# Mutating a minibinder against a CarD family regulator

The binding site on the CarD family transcriptional regulator from Caldimicrobium poses a mixed chemical problem. An exposed strand offers backbone hydrogen bonds, hydrophobic side chains lie around it, and nearby helices carry arginine, lysine and glutamate. A binder must cover the nonpolar surface while compensating any polar groups that it takes away from water.

Target sequence: MFKIGDVVVYPGCGIGRILSIEEKVIEGKTFKTYIFKLLDSETEFFIPLDSIHRVGLRPIISREEVERVYQILAQDEVHLPNGNWNKRYKEYTEKLKSGDIFVLATLLRELSEIAKTKPLSFGEKKIFERAKELLVKELSFCEDCTSEEIEIKVKELLNL

Starting minibinder, 63 residues: MSIEERIEKIVDKLLKENPDSLTIFLFDKDGDPIGLFIKNSKNKKEARKIIFSFLEKFFDELQ

Folding the sequences together gives this model.
Amino acid sequence: MFKIGDVVVYPGCGIGRILSIEEKVIEGKTFKTYIFKLLDSETEFFIPLDSIHRVGLRPIISREEVERVYQILAQDEVHLPNGNWNKRYKEYTEKLKSGDIFVLATLLRELSEIAKTKPLSFGEKKIFERAKELLVKELSFCEDCTSEEIEIKVKELLNL
Amino acid sequence: MSIEERIEKIVDKLLKENPDSLTIFLFDKDGDPIGLFIKNSKNKKEARKIIFSFLEKFFDELQ
């Protein structure tokens, strides 16, 4: 599915590049694996070819998708969640784990609107910061900008 | 204890002795692995985040 040199996203873990495809012997069994290295650390992942769908490995987003992310962040109409914190927290954590950048952008928009009426709780703030970190990392790569530059743009689009 | 708290304790134990490198393999019910290698865990904050995310995703898939 992926080729050596491809830039891919491991949802929730980061952005990296396929270095190689290797056979690994682990616990006496042979697996054909991708070796995937994060771009800004010395971290590598060993992902069997048959497991890429399970981990949700995906290509980096396109230019068109970047623009859609910005549109979501800037949208005027926002659906505010209702329900108790435990239910909302579960929904938020599932959204983070999906690694879907449009879901992350929507989550940031929703939490930013909540923050305008009352301070975010510790849990909400932790989720906001994590979603922002993931989104900013991917956008900064796509735009060839620093994380700081992207954070400023995101803050402006969220009207913070 | 929440799943997140259990993962935090695992991460704490893995990094307690400040290893120069760390390799983790996790196996699903079919015996199929996914693996993580971190060299130079002196940047504990970044290593902690990466290990946490790796474990969290795997354990959620088991739920």

All structures and outcomes here were computed rather than measured, so they are a model's predictions of binding.

In the starting design, the binder's second strand paired with the target's backbone at Glu42, Glu44 and Phe46. Its first strand laid aromatic rings against target Ile26, and its second helix ran past target Cys13, Lys97 and Arg130. Each step mutated the template, meaning the best design so far, which at first was this starting design.

## Step 1: D32Q and S53D

In the model, D32Q and S53D together seemed unfavorable to binding. Ser53, on the binder's second helix, had touched target Cys13 and hydrogen-bonded to Arg130 and the Gly12 backbone. Asp53 exchanged these contacts for a salt bridge with Arg130, while Gln32, on the binder's second strand, settled against target Phe31. The salt bridge may not have repaid what serine supplied, but neither mutation could be blamed alone. Both were discarded.

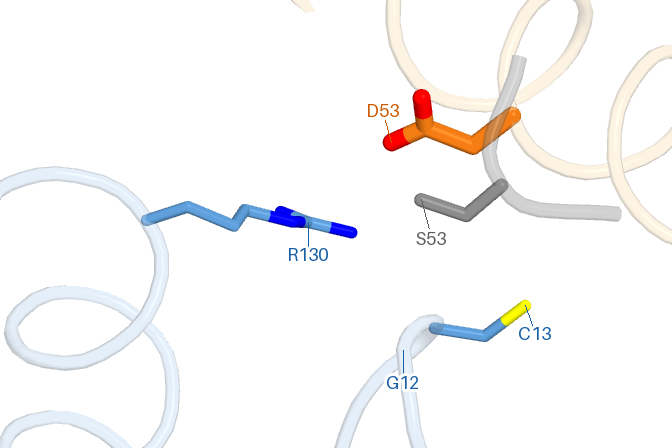
S53D beside target Gly12, Cys13 and Arg130, with the old side chain in gray, the new one in orange and target residues in blue. Dashes in these pictures mark polar contacts in a single prediction; some don't hold up in repeat predictions, and the text doesn't count them.

## Step 2: S53E

The S53E variant was predicted to bind less tightly than the template. Binder Glu53 only grazed target Gly12 and Cys13, and no salt bridge replaced serine's hydrogen bond to Arg130. Glutamate was probably too long for the space, since opposite charges pair well only when geometry allows. Serine stayed.

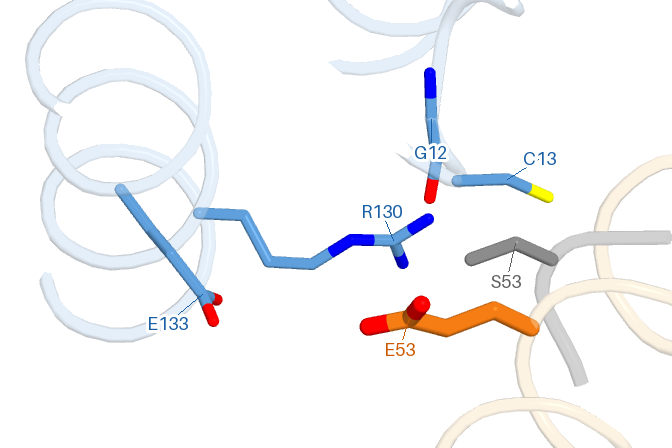
S53E with target Gly12, Cys13, Arg130 and Glu133.

## Step 3: I3E

The predicted effect of I3E was weaker binding. Ile3, on the binder's first helix, had no lasting target contact, whereas Glu3 formed a salt bridge with target Lys97. Elsewhere, binder Lys57 moved from target Pro11 to Val55. That rearrangement, or the cost of stripping water from a new charge, may have outweighed the salt bridge, and the mutation was dropped.

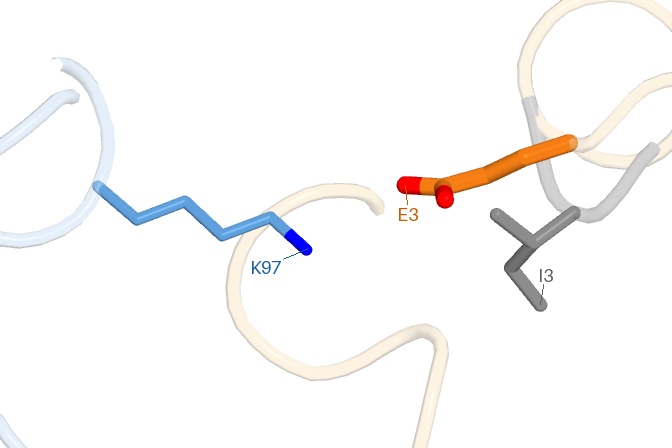
I3E with target Lys97.

## Step 4: F25Y and L36I

Placed in the template, F25Y and L36I appeared to hurt predicted binding. On the binder's first strand, Tyr25 lay against target Ile26 and Phe46 as phenylalanine had. On its second, Ile36 kept leucine's contact with target Phe45 and added Thr43. However, binder Lys39 lost its backbone hydrogen bond to target Glu42, and binder Glu46 approached the like-charged target Asp40. Either shift could have contributed, and the pair was set aside.

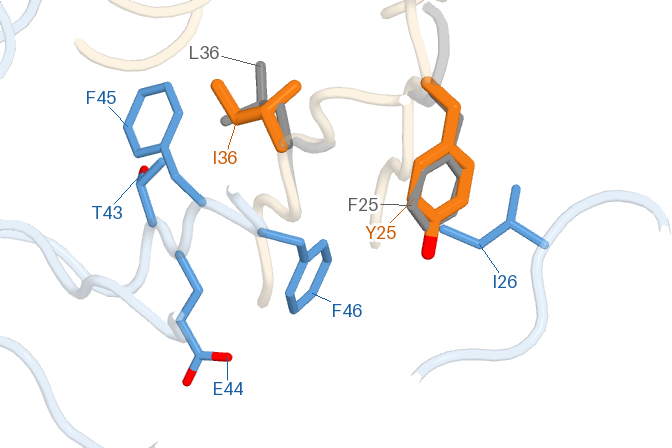
L36I and F25Y with target Ile26, Thr43, Glu44, Phe45 and Phe46.

## Step 5: F25Y

The variant with F25Y alone was expected to hold the target less tightly than the template. The ring still met target Ile26 and Phe46, but its new hydroxyl gained no hydrogen bond to the target. Placing an unpaired polar group beside a hydrophobic patch plausibly carried a cost, so the binder kept Phe25.

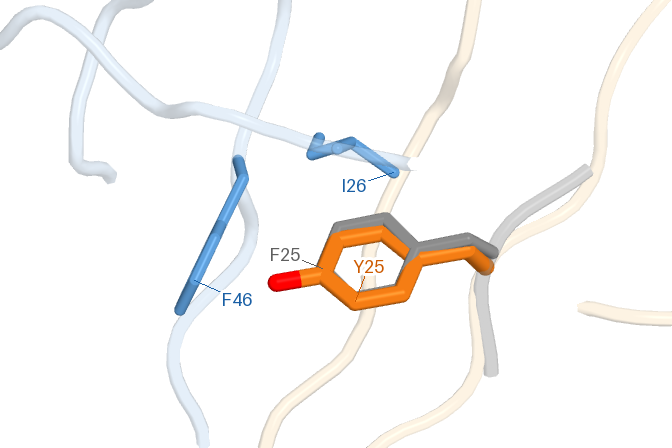
F25Y with target Ile26 and Phe46.

## Step 6: D20K and L36I

The computed effect of D20K with L36I was to weaken binding. Binder position 20, in a loop, made no persistent target contact with either charge. Binder Ile36 left target Phe45 for Ile26, Phe31 and Phe46, hydrogen-bonding to the Phe46 backbone, which suggests that the strand pairing had slipped. Binder Phe25 lost target Phe46, and binder Asp28 lost its salt bridge to target Arg54. Neither mutation was kept.

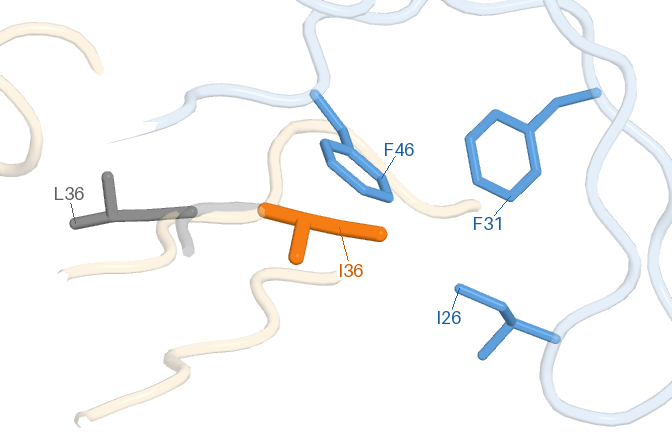
L36I with target Ile26, Phe31 and Phe46, with the old binder laid onto the new pose.

## Step 7: K57M

K57M seemed to work against binding in the model. Lys57, on the binder's second helix, had rested on target Tyr10 and Pro11 and hydrogen-bonded to the Pro11 backbone. Met57 touched target Tyr10 and Lys97 instead. Methionine resembles lysine's nonpolar stem but lacks its amine, so the missing hydrogen bond was a likely cause. Lysine was retained.

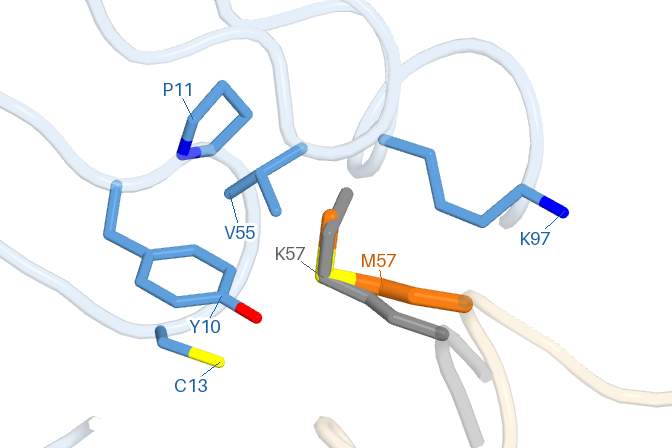
K57M with target Tyr10, Pro11, Cys13, Val55 and Lys97.

## Step 8: K39N

The K39N variant was predicted to bind more weakly than the template. Asn39, on the binder's second strand, preserved the backbone hydrogen bond to target Glu42 and also leaned against that residue. Binder Ser53 lost touch with target Cys13, but other contacts were gained, leaving no clear explanation. The template was unchanged.

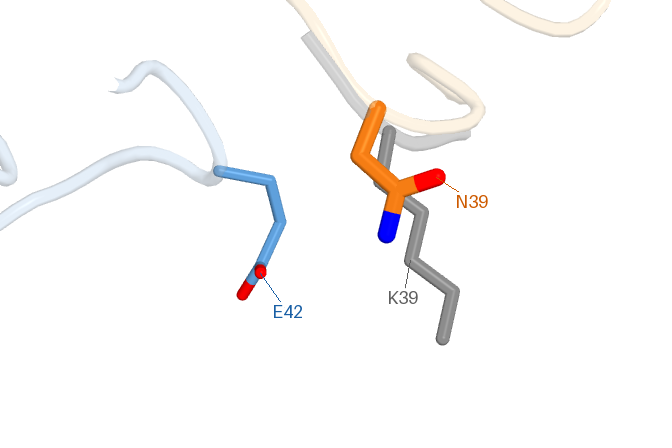
K39N with target Glu42.

## Step 9: F37R and E56F

The predicted effect of F37R with E56F was stronger binding. Glu56, on the binder's second helix, had only brushed target Lys97, whereas Phe56 nestled against Thr93, Leu96 and Lys97. On the binder's second strand, Arg37 kept the backbone hydrogen bond to target Glu44 and the contact with Phe46, though it no longer packed against Glu44.

Elsewhere, binder Glu8 gained a salt bridge to target Lys126, while hydrogen bonds were lost between binder Lys39 and target Glu42 and between binder Ser53 and target Gly12. Burial of nonpolar surface by the new ring is an attractive explanation, but neither mutation was tested alone. Both entered the template.

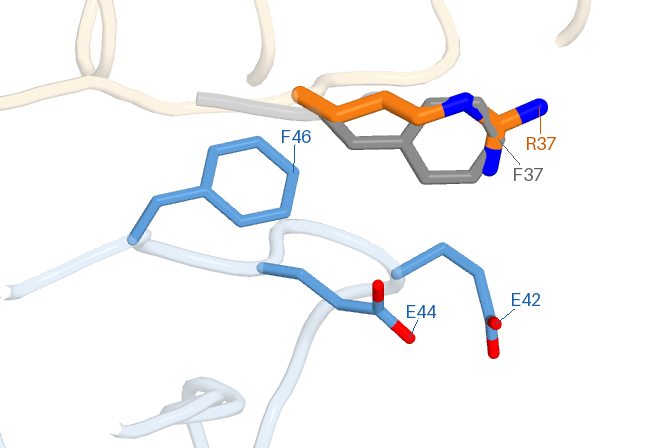
F37R with target Glu42, Glu44 and Phe46.

## Step 10: S53D

Placed in the new template, S53D appeared favorable to predicted binding. Binder Asp53 kept the contact with target Cys13 and turned serine's hydrogen bond to Arg130 into a salt bridge. Binder Glu46 also ceased to crowd the like-charged target Glu133.

Unlike in step 1, the hydrogen bond to target Gly12 was already gone, so aspartate perhaps had less to lose, although D32Q was also absent this time. S53D was carried forward with F37R and E56F.

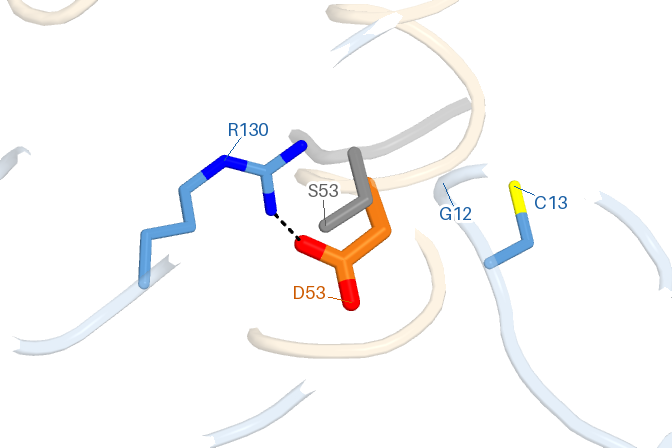
S53D with target Gly12, Cys13 and Arg130.

## Step 11: L36I and K57M

The variant carrying L36I and K57M was expected to bind less tightly than the updated template. Binder Ile36 added target Thr43 to its Phe45 contact. Binder Lys57 had by now lain against target Tyr10, Pro11, Cys13 and Val55, hydrogen-bonding to the backbones of Pro11 and Val55. Met57 touched target Pro11, Gly12 and Lys97 without such bonds, a plausible source of the loss. The pair was rejected.

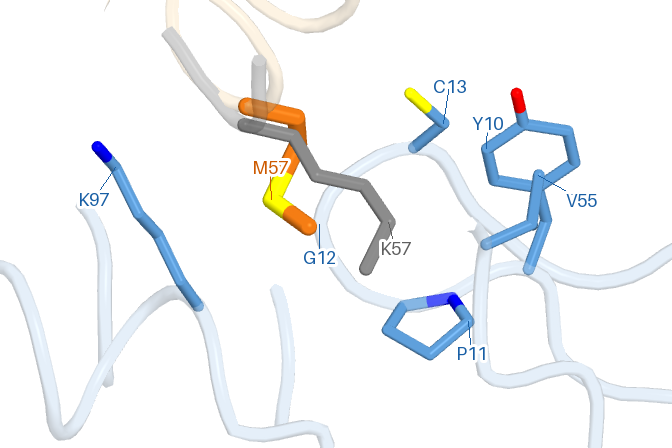
K57M with target Tyr10, Pro11, Gly12, Cys13, Val55 and Lys97.

## Step 12: K57M

The modelled effect of K57M alone was weaker binding. Binder Met57 made the same contacts as in step 11, again without the hydrogen bonds to target Pro11 and Val55. Having fared worse in both the old and new templates, methionine seemed a poor substitute for an amine that could reach backbone carbonyls. Lysine stayed.

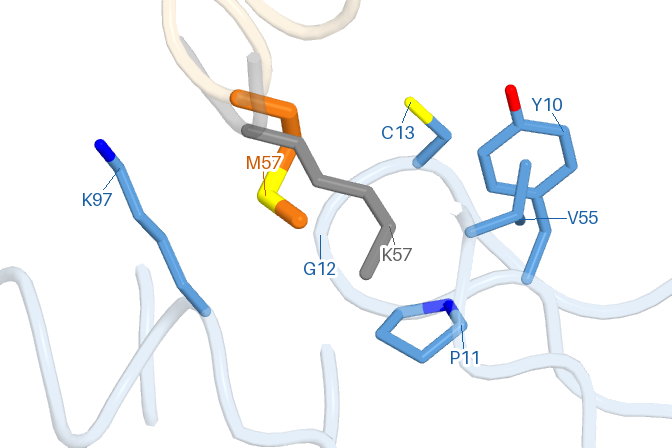
K57M among target Tyr10, Pro11, Gly12, Cys13, Val55 and Lys97.

## Step 13: S2N and F58Y

S2N and F58Y together seemed detrimental to computed binding. Near the binder's N terminus, Asn2 lost serine's glancing contact with target Tyr89. On its second helix, Phe58 had touched target Tyr10 and Val55, whereas Tyr58 added a hydrogen bond to Tyr10 but left Val55. Neighboring binder Lys57 also lost packing against target Cys13 and Val55. The hydrogen bond may have cost too much packing, though the mutations were not separated. Neither was adopted.

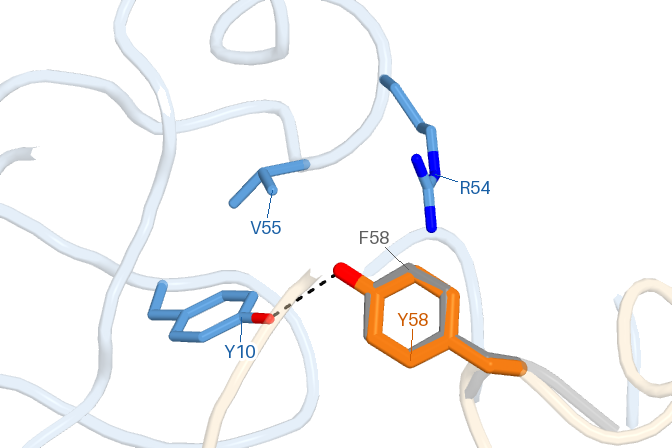
F58Y with target Tyr10, Arg54 and Val55.

## Step 14: F25Y and D32Q

The variant with F25Y and D32Q was predicted to grip the target less tightly than the template. Binder Tyr25 again kept phenylalanine's partners, target Ile26 and Phe46. Binder Gln32 lost the backbone hydrogen bond that aspartate had made to target Arg54 and only skimmed the nearby surface. Step 5 made tyrosine the likelier cause, and both mutations were left out.

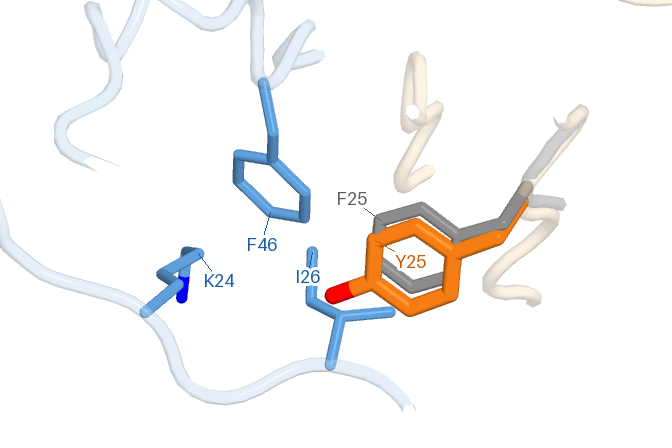
F25Y with target Lys24, Ile26 and Phe46.

## Step 15: D32Q

The expected effect of D32Q alone was binding neither stronger nor weaker. Binder Gln32 kept the backbone hydrogen bond to target Arg54 and added contact with Phe31. A bond made through the backbone can survive a change of side chain, which may explain the tolerance. This pointed further toward F25Y as the liability in step 14. The template kept Asp32.

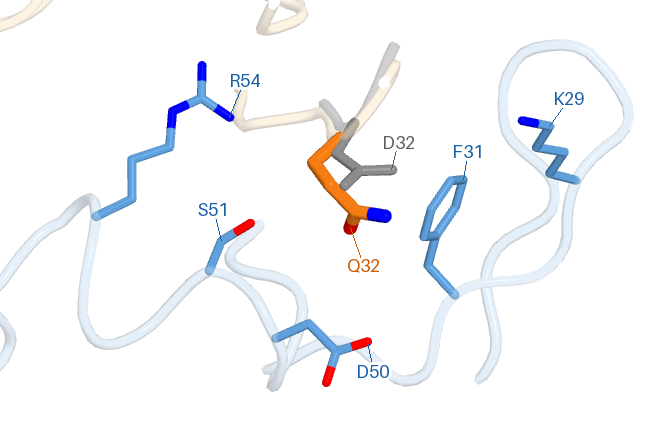
D32Q with target Lys29, Phe31, Asp50, Ser51 and Arg54.

## Step 16: F25Y

On its own in this template, F25Y appeared unfavorable to modelled binding. The ring's contacts with target Ile26 and Phe46 persisted, but binder Asp32 lost its hydrogen bond to target Arg54, and binder Ile38 and Asp53 drew away from target Thr43 and Cys13, respectively. Every variant with this tyrosine had fared worse, consistent with a patch that accommodates a hydroxyl poorly. Phenylalanine remained.

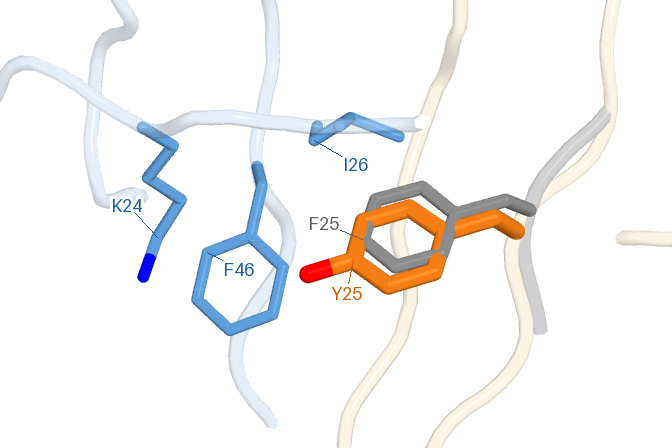
F25Y beside target Lys24, Ile26 and Phe46.

## Step 17: F27Q

The F27Q variant was predicted to bind far less tightly than the template. Phe27, on the binder's first strand, had covered target Ile26 and Glu27, whereas glutamine scarcely reached Glu27. Binder Pro33 also lost target Pro48, and binder Asp28 and Ile34 stopped packing against target Arg54. The ring probably both buried hydrophobic surface and helped seat the neighboring residues. The mutation was discarded.

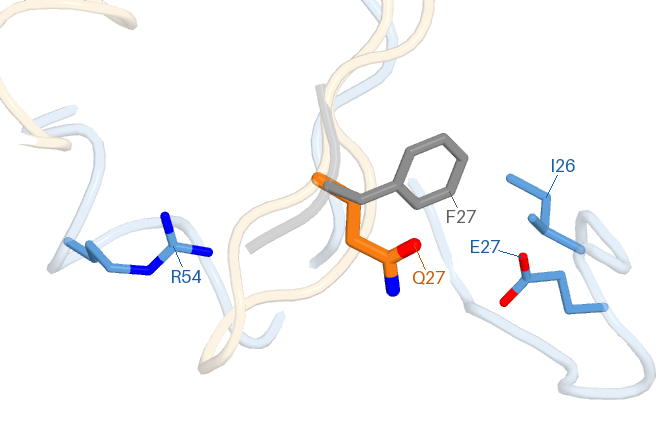
F27Q with target Ile26, Glu27 and Arg54.

## The final design

The best design was the template from step 10, carrying F37R, S53D and E56F. Its predicted binding was far better than that of the starting design, and its interface was modelled with confidence.

Final sequence: MSIEERIEKIVDKLLKENPDSLTIFLFDKDGDPIGLRIKNSKNKKEARKIIFDFLFKFFDELQ

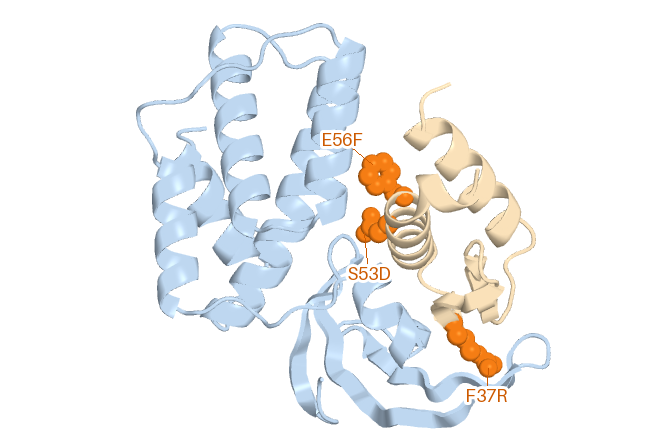
The whole final complex, with the target in pale blue, the binder in pale orange and the side chains that differ from the start as orange spheres.

## What this target wants from a binder

The predictions favored a paired strand flanked by nonpolar side chains. Binder Gly35 and Arg37 hydrogen-bonded to the backbone of target Phe46 and Glu44, while binder Leu36 and Phe54 covered target Phe45. Phenylalanine was preferred at binder positions 25 and 27, over target Ile26.

Along the binder's second helix, they favored a short acid at 53 for target Arg130, lysine at 57 for the backbone of target Pro11 and Val55, and phenylalanine at 56 against target Thr93, Leu96 and Lys97. The benefit of binder Phe56 was seen only together with Arg37, and that of Asp53 only once both were present.

The predictions argued most strongly against glutamine at binder position 27, and also against tyrosine at 25, methionine at 57, asparagine at 39 and glutamate at 3 or 53. Isoleucine at 36 and tyrosine at 58 appeared only in unfavorable pairs. A new salt bridge or hydrogen bond was not enough in itself, and was best judged against the contacts it displaced.